Designing an antibody Fv against a glutathione S-transferase-like protein from Sphingomonadaceae

Target sequence: MIEAFRPVLYLKSTCPHCLKLRIFLLEAGLLERFDQRIFTQGDDAEAAIRADLAAHFDKVTFPAVQYEPGRFMKDSDAIIAHYAAVAGVDVEGLPIFAAYAQGVLPKYMETRRELTALKQDA

Starting Fv, with heavy and light chains each numbered sequentially: VH: EVQLVQSGAEVKKPGESLKISCKGSGYTFTSFFIGWVRQMPGKGLEWMGVISPRYDYIRYSPSFQGQVTISADKSISTAYLQWSSLKASDTAMYYCARIDTSAYRRDYHDGMDVWGKGTTVTVSS VL: QSVLTQPPSASGTPGQRVTISCSGSSSNIEKLDIYWYQQLPGTAPKLFIYRDDKRPSGVPDRFSGSKSGTSASLAISGLRSEDEADYYCAASDFFIPDWVFGTGTKVTVL

The predicted pose of the binder on its target:
């Protein structure tokens, strides 16, 4: 059946993987084609967003997307790969996305891992 | 300059296999999708499916899922449509067409803007 | 299965205006982008209208597309003998590339 469908993004405002997805979609010119449901931890939107995703996933994580009617996926890299494929986006041609995904984010995650290791050894 | 060159006409018997080709030239092959369209004799156009050669992303029309195989070899800018066992009802003209569905490029055309001339496939006993 | 329905035929004399409708089984064709293809006898289709009302370079301005919430239309003004062809509307979702063609309209120039 032909019907217009706007995919729905489910986002946590402070999540670094959510930001990775948002940067990809913005630089690729795709972001305006999505409806966005976004919350900050503890705000009025959080409970409803989590409840909607809990109907479709055993574990609720962010980001997630309803990419077709009744069909959901999560994991930021899987979502990026999906939309790069269906929209024909050359990911290697996105320098702002690359700076975050290959530079800033890996260094942040390395620092977090080192901090966690120090706390466990203490 | 932009062209899709399809392989020549085929005459086959039921049960035989067939792979027909669609070679793109004059553009960056991996920047566009290739779609396949069937037209049975005296009938309208039927959508079969699409491939993105960059990601090897393939989507079939429900009517053709499991009936054909769509593939591409991006090293030679060529897409393929393949049957493992032809039926008489596969007798038709088969077109390939280039598709730009990406709205992020300034000069995009998001329809089937370039078509091959078609490959006639005749399947008879 | 989605169907875009067109009248099977339309005709006119040279110089007349011919209009071809395209309607979907769903009530909200307004949310879809509509495309039109011309197929001259014995040839591949050629894109004539994209995104409802836009013409590619090389398509005469006597061809025009329009869309309402219930149907889309292709109009051919100043009909010429070279316009005798089959015309197909088409639609697809942006992220779900399942193209659907209309049933086709044969235009005859009398």
């Amino acid at each position: 059946m032909i019907e217009a469908f706007r995919p729905v993004l489910y986002l946590k405002s402070t999540c670094p993987h959510c930001l990775k997805l948002r940067i990809f979609l913005l630089e690729a010119g795709l972001l305006e084609r999505f409806d966005q449901r976004i919350f900050t931890q503890g705000d009025d939107a959080e409970a409803a967003i989590r409840a909607d995703l809990a109907a479709h996933f055993d574990k609720v994580t962010f980001p997630a997307v309803q990419y077709e009617p009744g069909r959901f996926m999560k994991d930021s890299d899987a979502i990026i790969a999906h939309y790069a494929a269906v929209a024909g986006v050359d990911v290697e041609g996105l320098p702002i996305f690359a700076a975050y995904a290959q530079g800033v984010l890996p260094k942040y995650m390395e620092t977090r891992r080192e901090l966690t290791a120090l706390k466990q050894d203490a | 300059e932009v062209q899709l060159v399809q392989s020549g006409a085929e005459v086959k018997k039921p049960g035989e296999s067939l792979k027909i080709s669609c070679k793109g030239s004059g553009y960056t092959f991996t920047s566009f999708f290739i779609g396949w369209v069937r037209q049975m004799p005296g009938k309208g156009l039927e959508w079969m499916g699409v491939i993105s050669p960059r990601y090897d992303y393939i989507r079939y029309s429900p009517s053709f899922q499991g009936q054909v195989t769509i593939s591409a070899d991006k090293s030679i800018s060529t897409a393929y449509l393949q049957w493992s066992s032809l039926k008489a009802s596969d007798t038709a003209m088969y077109y390939c067409a280039r598709i730009d569905t990406s709205a992020y490029r300034r000069d995009y055309h998001d329809g089937m803007d370039v078509w091959g001339k078609g490959t006639t496939v005749t399947v008879s006993s | 299965q989605s169907v875009l329905t067109q009248p099977p035929s339309a005709s006119g004399t040279p110089g007349q205006r011919v209009t071809i409708s395209c309607s979907g089984s769903s009530s909200n064709i307004e949310k879809l982008d509509i495309y039109w293809y011309q197929q001259l006898p014995g040839t591949a289709p050629k894109l004539f209208i994209y995104r409802d009302d836009k013409r590619p370079s090389g398509v005469p301005d006597r061809f025009s597309g329009s869309k309402s919430g219930t149907s889309a239309s292709l109009a051919i003004s100043g009909l010429r003998s070279e316009d005798e062809a089959d015309y197909y509307c088409a639609a697809s979702d942006f992220f779900i590339p399942d193209w659907v063609f209309g049933t086709g309209t044969k235009v005859t120039v009398l």

All structures and binding outcomes here are computed predictions, and none has been tested by experiment.

1. Problem: Relative to the starting design, our first baseline, is heavy Y104R with light L32F a tighter or a looser binder? Solution: Looser, by prediction. Heavy Arg104 rests against target Ala28 as the tyrosine did, while light Phe32 keeps the leucine's contacts with target Ile2 and Ala4 and adds Glu3. Other contacts appear too, including a salt bridge from light Asp33 to target Arg33, so the contacts do not explain the decline. The baseline stays.

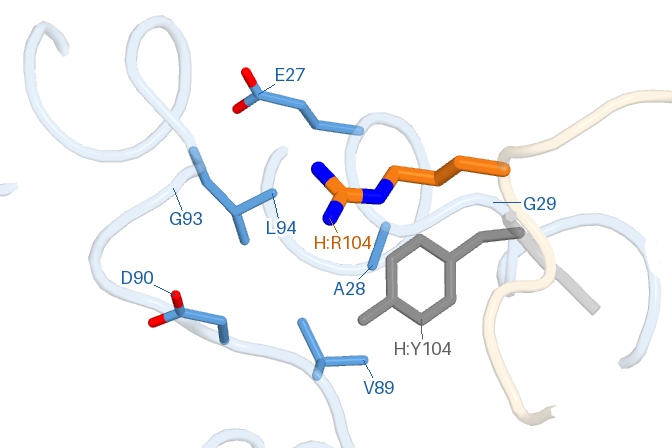
Heavy Y104R near target Glu27, Ala28 and Asp90, with the old side chain gray, the new one orange and target residues blue. Here and below, any dashes link polar atoms that lie close in one sampled model; the text follows the consensus of the predictions, so the two can differ.

2. Problem: Does heavy Y104N with light S26L/F94L/F95Y weaken binding? Solution: Yes, predicted binding is far weaker, and the variant has no reliable placement. In the baseline, heavy Tyr104 meets target Ala28 and light Ser26 has no steady partner. In CDR-L3, light Phe94 lies against target Leu30 and Arg33, and light Phe95 against target Pro7, Arg33, Phe34 and Tyr83. Disturbing this largely nonpolar cluster is a plausible cause, but no single mutation can be blamed.

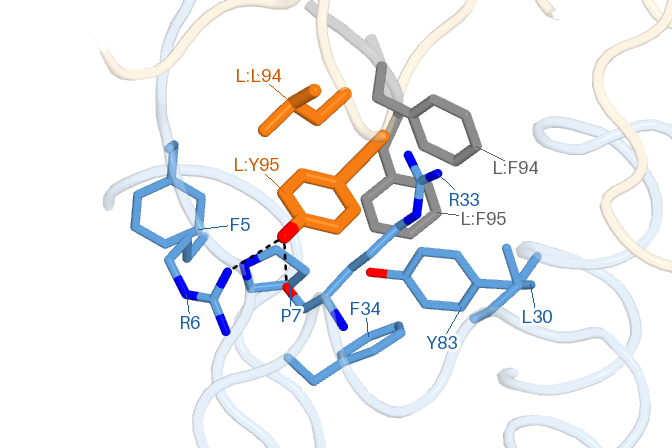
Light F94L/F95Y with target Pro7, Leu30, Arg33, Phe34 and Tyr83.

3. Problem: Evaluate heavy F33K with light F94L against the baseline. Solution: It is predicted to underperform badly, with no trustworthy docking. Heavy Phe33 normally covers target Val86 and Gly88, a nonpolar spot that offers lysine's charge no partner. Leucine at light 94 also removes the ring beside target Leu30 and Arg33. Either change could be responsible.

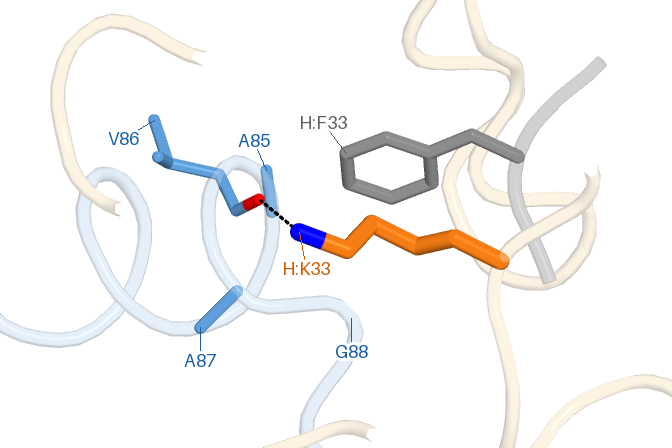
Heavy F33K with target Ala85, Val86, Ala87 and Gly88.

4. Problem: Is the heavy S102N variant tighter or looser than the baseline? Solution: Looser in the model. Heavy Ser102, in CDR-H3, only grazes target Ala87, and with asparagine the binding arrangement becomes uncertain. So small an original contact does not explain the loss.

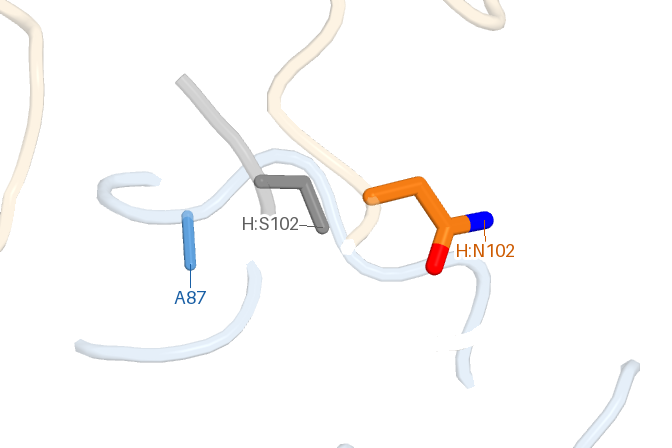
Heavy S102N beside target Ala87.

5. Problem: Does heavy A103E make this a weaker binder? Solution: Yes, weaker as computed. Heavy Ala103 hardly reaches target Arg33, whereas glutamate forms a salt bridge with it. Meanwhile, heavy Tyr55 loses its packing against target Val89, and heavy Tyr104 leaves target Ala28. The new charge pair apparently fails to repay the lost packing, and the baseline stands.

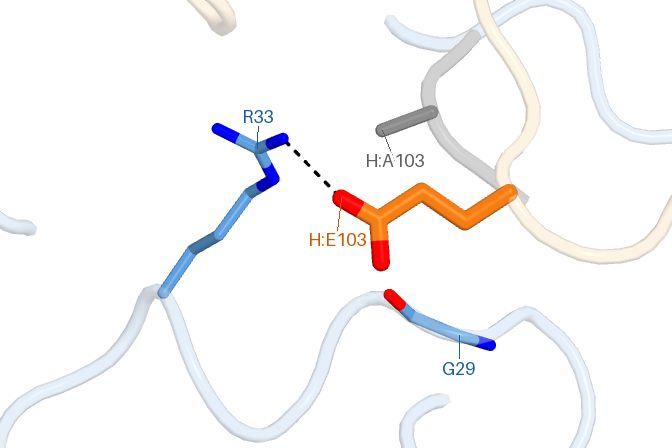
Heavy A103E with target Gly29 and Arg33.

6. Problem: Evaluate how heavy S102G with light I96N compares with the baseline. Solution: It probably matches the baseline in predicted binding and is not kept. Glycine gives up the faint touch on target Ala87, and light Asn96 only skims target Glu68, where isoleucine packed. Heavy Tyr104 trades target Ala28 for a hydrogen bond to the Asp90 backbone, while heavy Thr101 gains target Ala87 and light Phe95 gains target Val86. Gains and losses may cancel.

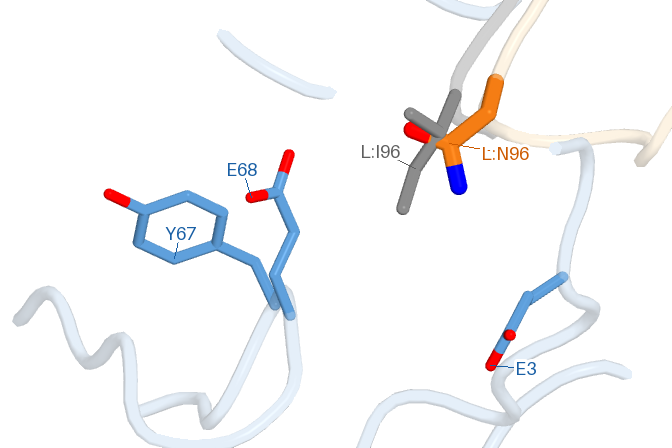
Light I96N with target Glu3, Tyr67 and Glu68.

7. Problem: Is heavy Y104R/D110G a tighter or a looser binder? Solution: Tighter, by prediction, and it becomes the baseline. Heavy Arg104 retains the tyrosine's contact with target Ala28 and adds a hydrogen bond to the Glu27 backbone, a natural role for a long hydrogen-bond donor. Heavy 110 has no steady contact before or after, and light Ser2 loses its bond to the target Ile2 backbone. Y104R also appears in the poorer variant 1, without the Glu27 bond, so its value may depend on the accompanying mutation.

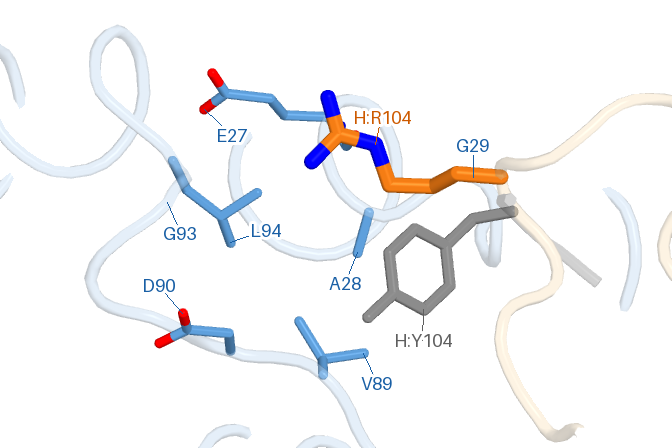
Heavy Y104R with target Glu27, Ala28 and Gly29.

8. Problem: Does heavy T101K weaken binding? Solution: No, modelled binding is stronger, and the lysine is carried forward. Heavy Thr101 brushes target Ala87 and Gly88, and lysine brushes Val86 and Ala87 instead, while heavy Tyr55 loses packing against target Val89. The gain belongs to this mutation, though these light contacts do not account for it. A positive charge may suit the end of the target helix here, where backbone carbonyls tend to be exposed.

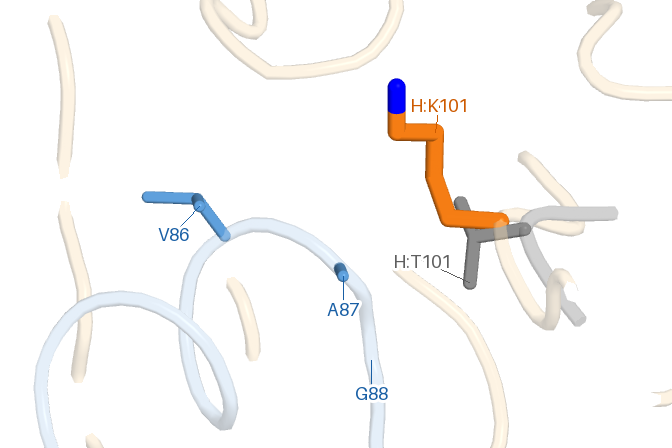
Heavy T101K with target Val86, Ala87 and Gly88.

9. Problem: Evaluate heavy R54H with light F95D against the baseline. Solution: It is expected to bind far worse, and no dependable complex emerges. Heavy Arg54 lies against target Asp90, which a shorter, mostly neutral histidine would complement less well. Light Phe95 sits among target Pro7, Leu30, Arg33, Phe34 and Tyr83. Aspartate there probably sacrifices considerable nonpolar contact, although the two effects cannot be separated.

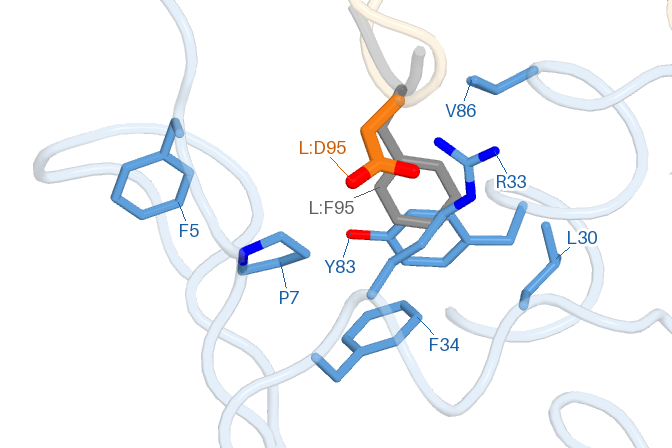
Light F95D with target Pro7, Leu30, Arg33, Phe34 and Tyr83.

10. Problem: Is the light P97V variant tighter or looser? Solution: Neither; predicted affinity is about the same, and the baseline stays. Proline and valine both rest against target Val86, suggesting that either small nonpolar side chain serves. Added contacts from heavy Phe33 to target Ala87 and heavy Tyr55 to target Val89 bring no clear benefit.

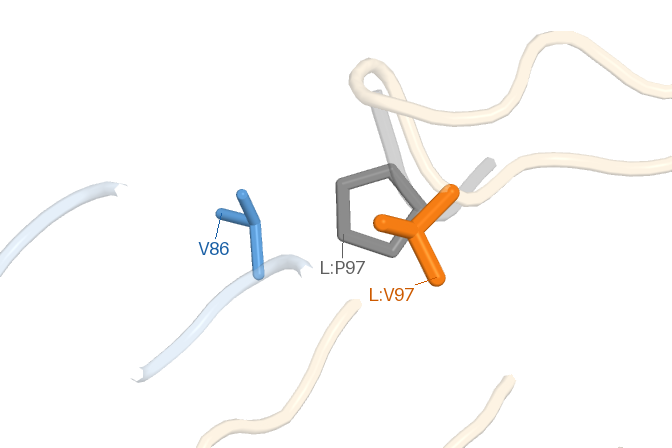
Light P97V beside target Val86.

11. Problem: Does heavy S52N with light I96L make a weaker binder? Solution: No, a stronger one by prediction, and both mutations join the baseline. In CDR-H2, heavy Ser52 scarcely reaches target Ala85, but the longer asparagine hydrogen-bonds to its backbone. Light Leu96 lies against target Glu68 as isoleucine did, while light Pro97 slips off target Val86. The new bond is an appealing explanation, but neither mutation is tested alone.

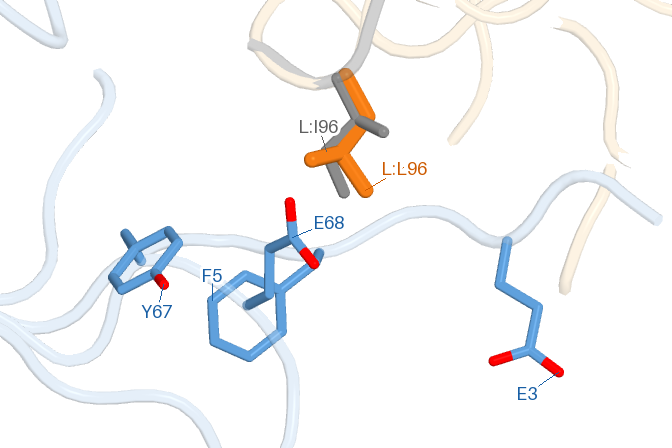
Light I96L with target Phe5, Tyr67 and Glu68.

12. Problem: Evaluate the effect of light D93K/F94A. Solution: It is predicted to fall far below the baseline. Light Asp93 contacts target Ala4 and hydrogen-bonds to the Phe5 backbone; lysine shifts to Ile2 and Glu3, bonding to the Glu3 backbone instead. Light Ala94 keeps target Arg33 but loses the ring's contacts with Leu30 and Ala87. Light Leu96 moves from target Glu68 to Val86, and heavy Tyr55 and Arg104 also lose contacts. Weakened CDR-L3 anchoring seems to unsettle both chains.

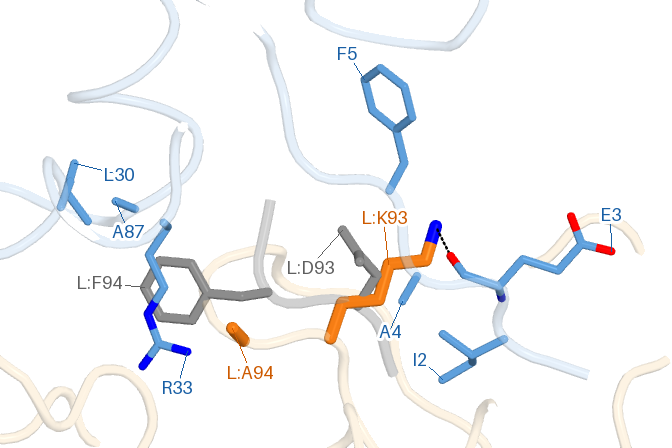
Light D93K/F94A with target Glu3, Ala4, Phe5, Leu30 and Arg33.

13. Problem: Is light N28T/L32K tighter or looser than the baseline? Solution: Looser, as modelled. In CDR-L1, light Asn28 hydrogen-bonds to the backbone of target Ile2 and Ala4 and touches Glu3, while light Leu32 meets target Ala4. Neither replacement holds a steady contact. Light Asp93 also lets go of target Ala4 and Phe5, and light Val100 of target Ile2, suggesting that the grip on the target's N-terminus is cooperative.

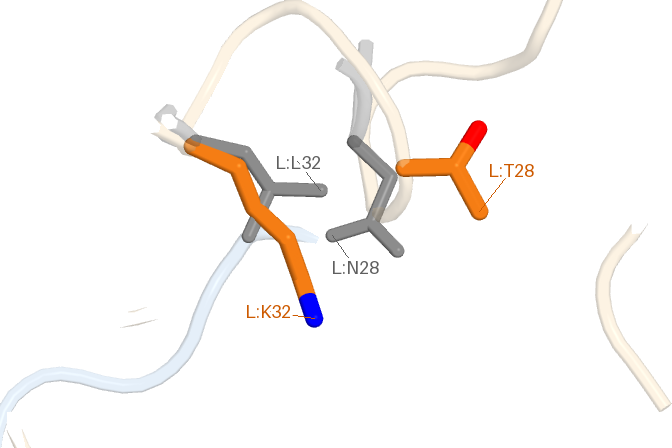
Light N28T/L32K, with the old binder laid onto the new pose and no target residue near enough to draw.

14. Problem: Does heavy F33V with light D93T weaken binding? Solution: Yes, predicted binding is much weaker. Heavy Val33 does not maintain the phenylalanine's contacts with target Val86 and Gly88, probably because it is too short. Light Thr93 only brushes target Ile2 and Glu3, giving up the aspartate's Ala4 contact and Phe5 backbone bond. Each chain loses a foothold, and their shares of the cost are unknown.

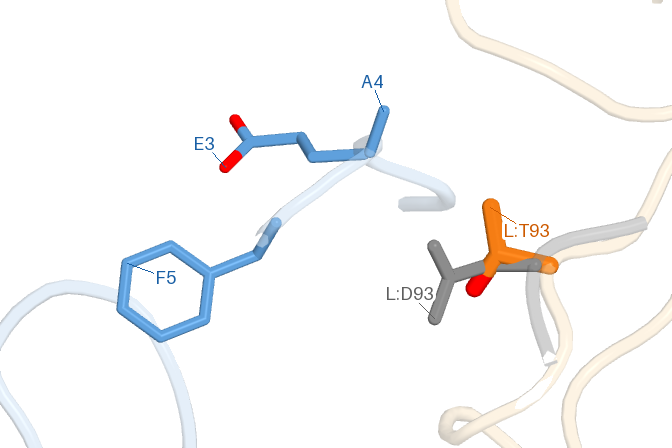
Light D93T with target Glu3, Ala4 and Phe5.

15. Problem: Evaluate heavy F33W/K101I with light N28I/K31V. Solution: It underperforms heavily in the prediction, leaving its position on the target unresolved. Tryptophan enlarges the ring that covers target Val86 and Gly88, and heavy Ile101 removes the charge beside target Ala87. Light Ile28 lacks the amide for bonding to the backbone of target Ile2 and Ala4, and light Val31 shortens a side chain touching target Ala4. Any of these could contribute.

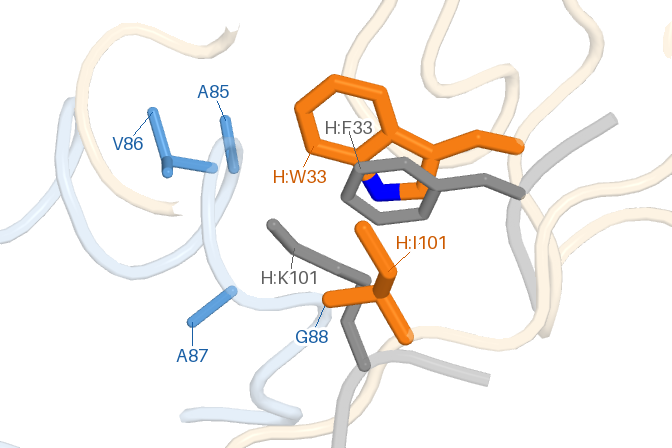
Heavy F33W/K101I with target Ala85, Val86, Ala87 and Gly88.

16. Problem: Is heavy R54K/Y57V a tighter or a looser binder? Solution: Far looser, as computed. Heavy Lys54 preserves the arginine's packing and salt bridge with target Asp90. Heavy Val57 keeps target Ala85 but loses the tyrosine's reach to Val86, and heavy Tyr55 loses a hydrogen bond to the target Val91 backbone. This points toward the missing ring, though it does not clear the lysine.

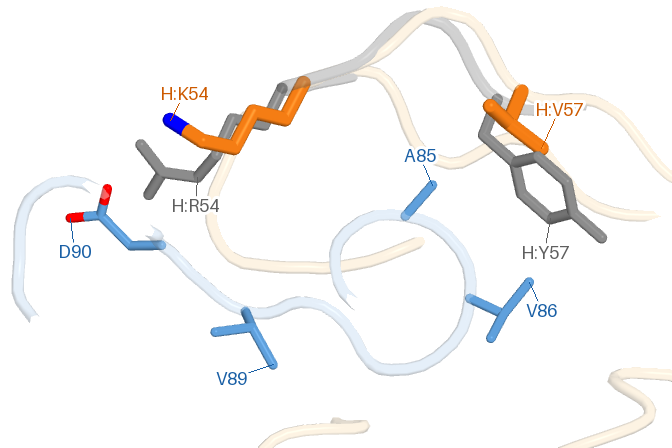
Heavy R54K/Y57V with target Ala85, Val86 and Asp90.

17. Problem: Does heavy S102N/Y108F with light P97V/D98T make a weaker binder? Solution: No, it is predicted to be stronger, and all four mutations are kept. Heavy Asn102 grazes target Ala87, where serine had no steady contact. Heavy Phe108 lacks the tyrosine's hydroxyl, losing a hydrogen bond to target Arg33 and only skimming it. Light Val97 restores contact with target Val86, light Thr98 rests against target Ile2 as aspartate did, and light Leu96 gains target Phe5. Better nonpolar packing may be the reason. On earlier baselines, however, S102N alone fares worse and P97V alone is neutral, so context or the other mutations evidently matter.

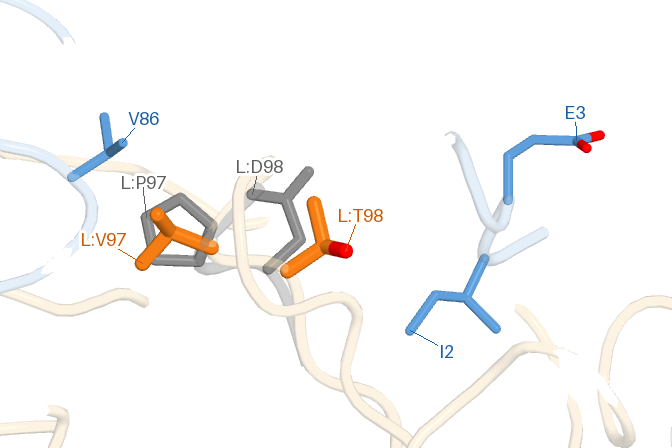
Light P97V/D98T with target Ile2, Glu3 and Val86.

Variant 17 is the best design overall, with a confidently modelled interface and predicted binding far better than the start. It carries heavy S52N/T101K/S102N/Y104R/Y108F/D110G and light I96L/P97V/D98T.

Final sequence: VH: EVQLVQSGAEVKKPGESLKISCKGSGYTFTSFFIGWVRQMPGKGLEWMGVINPRYDYIRYSPSFQGQVTISADKSISTAYLQWSSLKASDTAMYYCARIDKNARRRDFHGGMDVWGKGTTVTVSS VL: QSVLTQPPSASGTPGQRVTISCSGSSSNIEKLDIYWYQQLPGTAPKLFIYRDDKRPSGVPDRFSGSKSGTSASLAISGLRSEDEADYYCAASDFFLVTWVFGTGTKVTVL

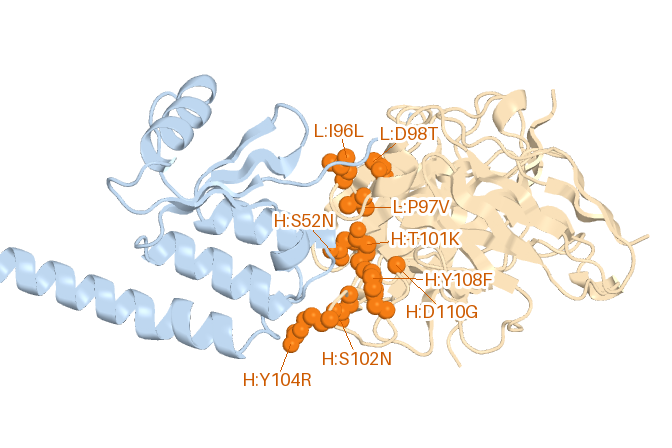
The final complex, with the target pale blue, the binder pale orange and side chains that differ from the start as orange spheres.

For this target, the predictions favor aromatic rings on two patches. Light Phe94 and Phe95 cover the region of target Pro7, Leu30, Arg33, Phe34 and Tyr83, while heavy Phe33, Tyr55 and Tyr57 cover target Ala84 through Gly88. Nearby, light 96 and 97 accept aliphatic side chains, with leucine against target Phe5 and Glu68 and valine against target Val86.

Around these patches, the models favor polar groups that reach the target's backbone: heavy Asn52 to Ala85, Tyr55 to Val89 and Val91, Lys101 to Val86 and Arg104 to Glu27, and light Asp93 to Phe5. Heavy Arg54 and Arg59 supply positive partners for target Asp90 and Glu68. Light Asn28 and Leu32 help hold the target's N-terminus, through an amide and a nonpolar side chain respectively.

The predictions argue against altering light Phe94, Phe95 or Asp93, or heavy Phe33 or Tyr57. Every variant doing so fares far worse, although each carries more than one mutation. They also discourage adding a salt bridge to target Arg33 at the expense of existing packing.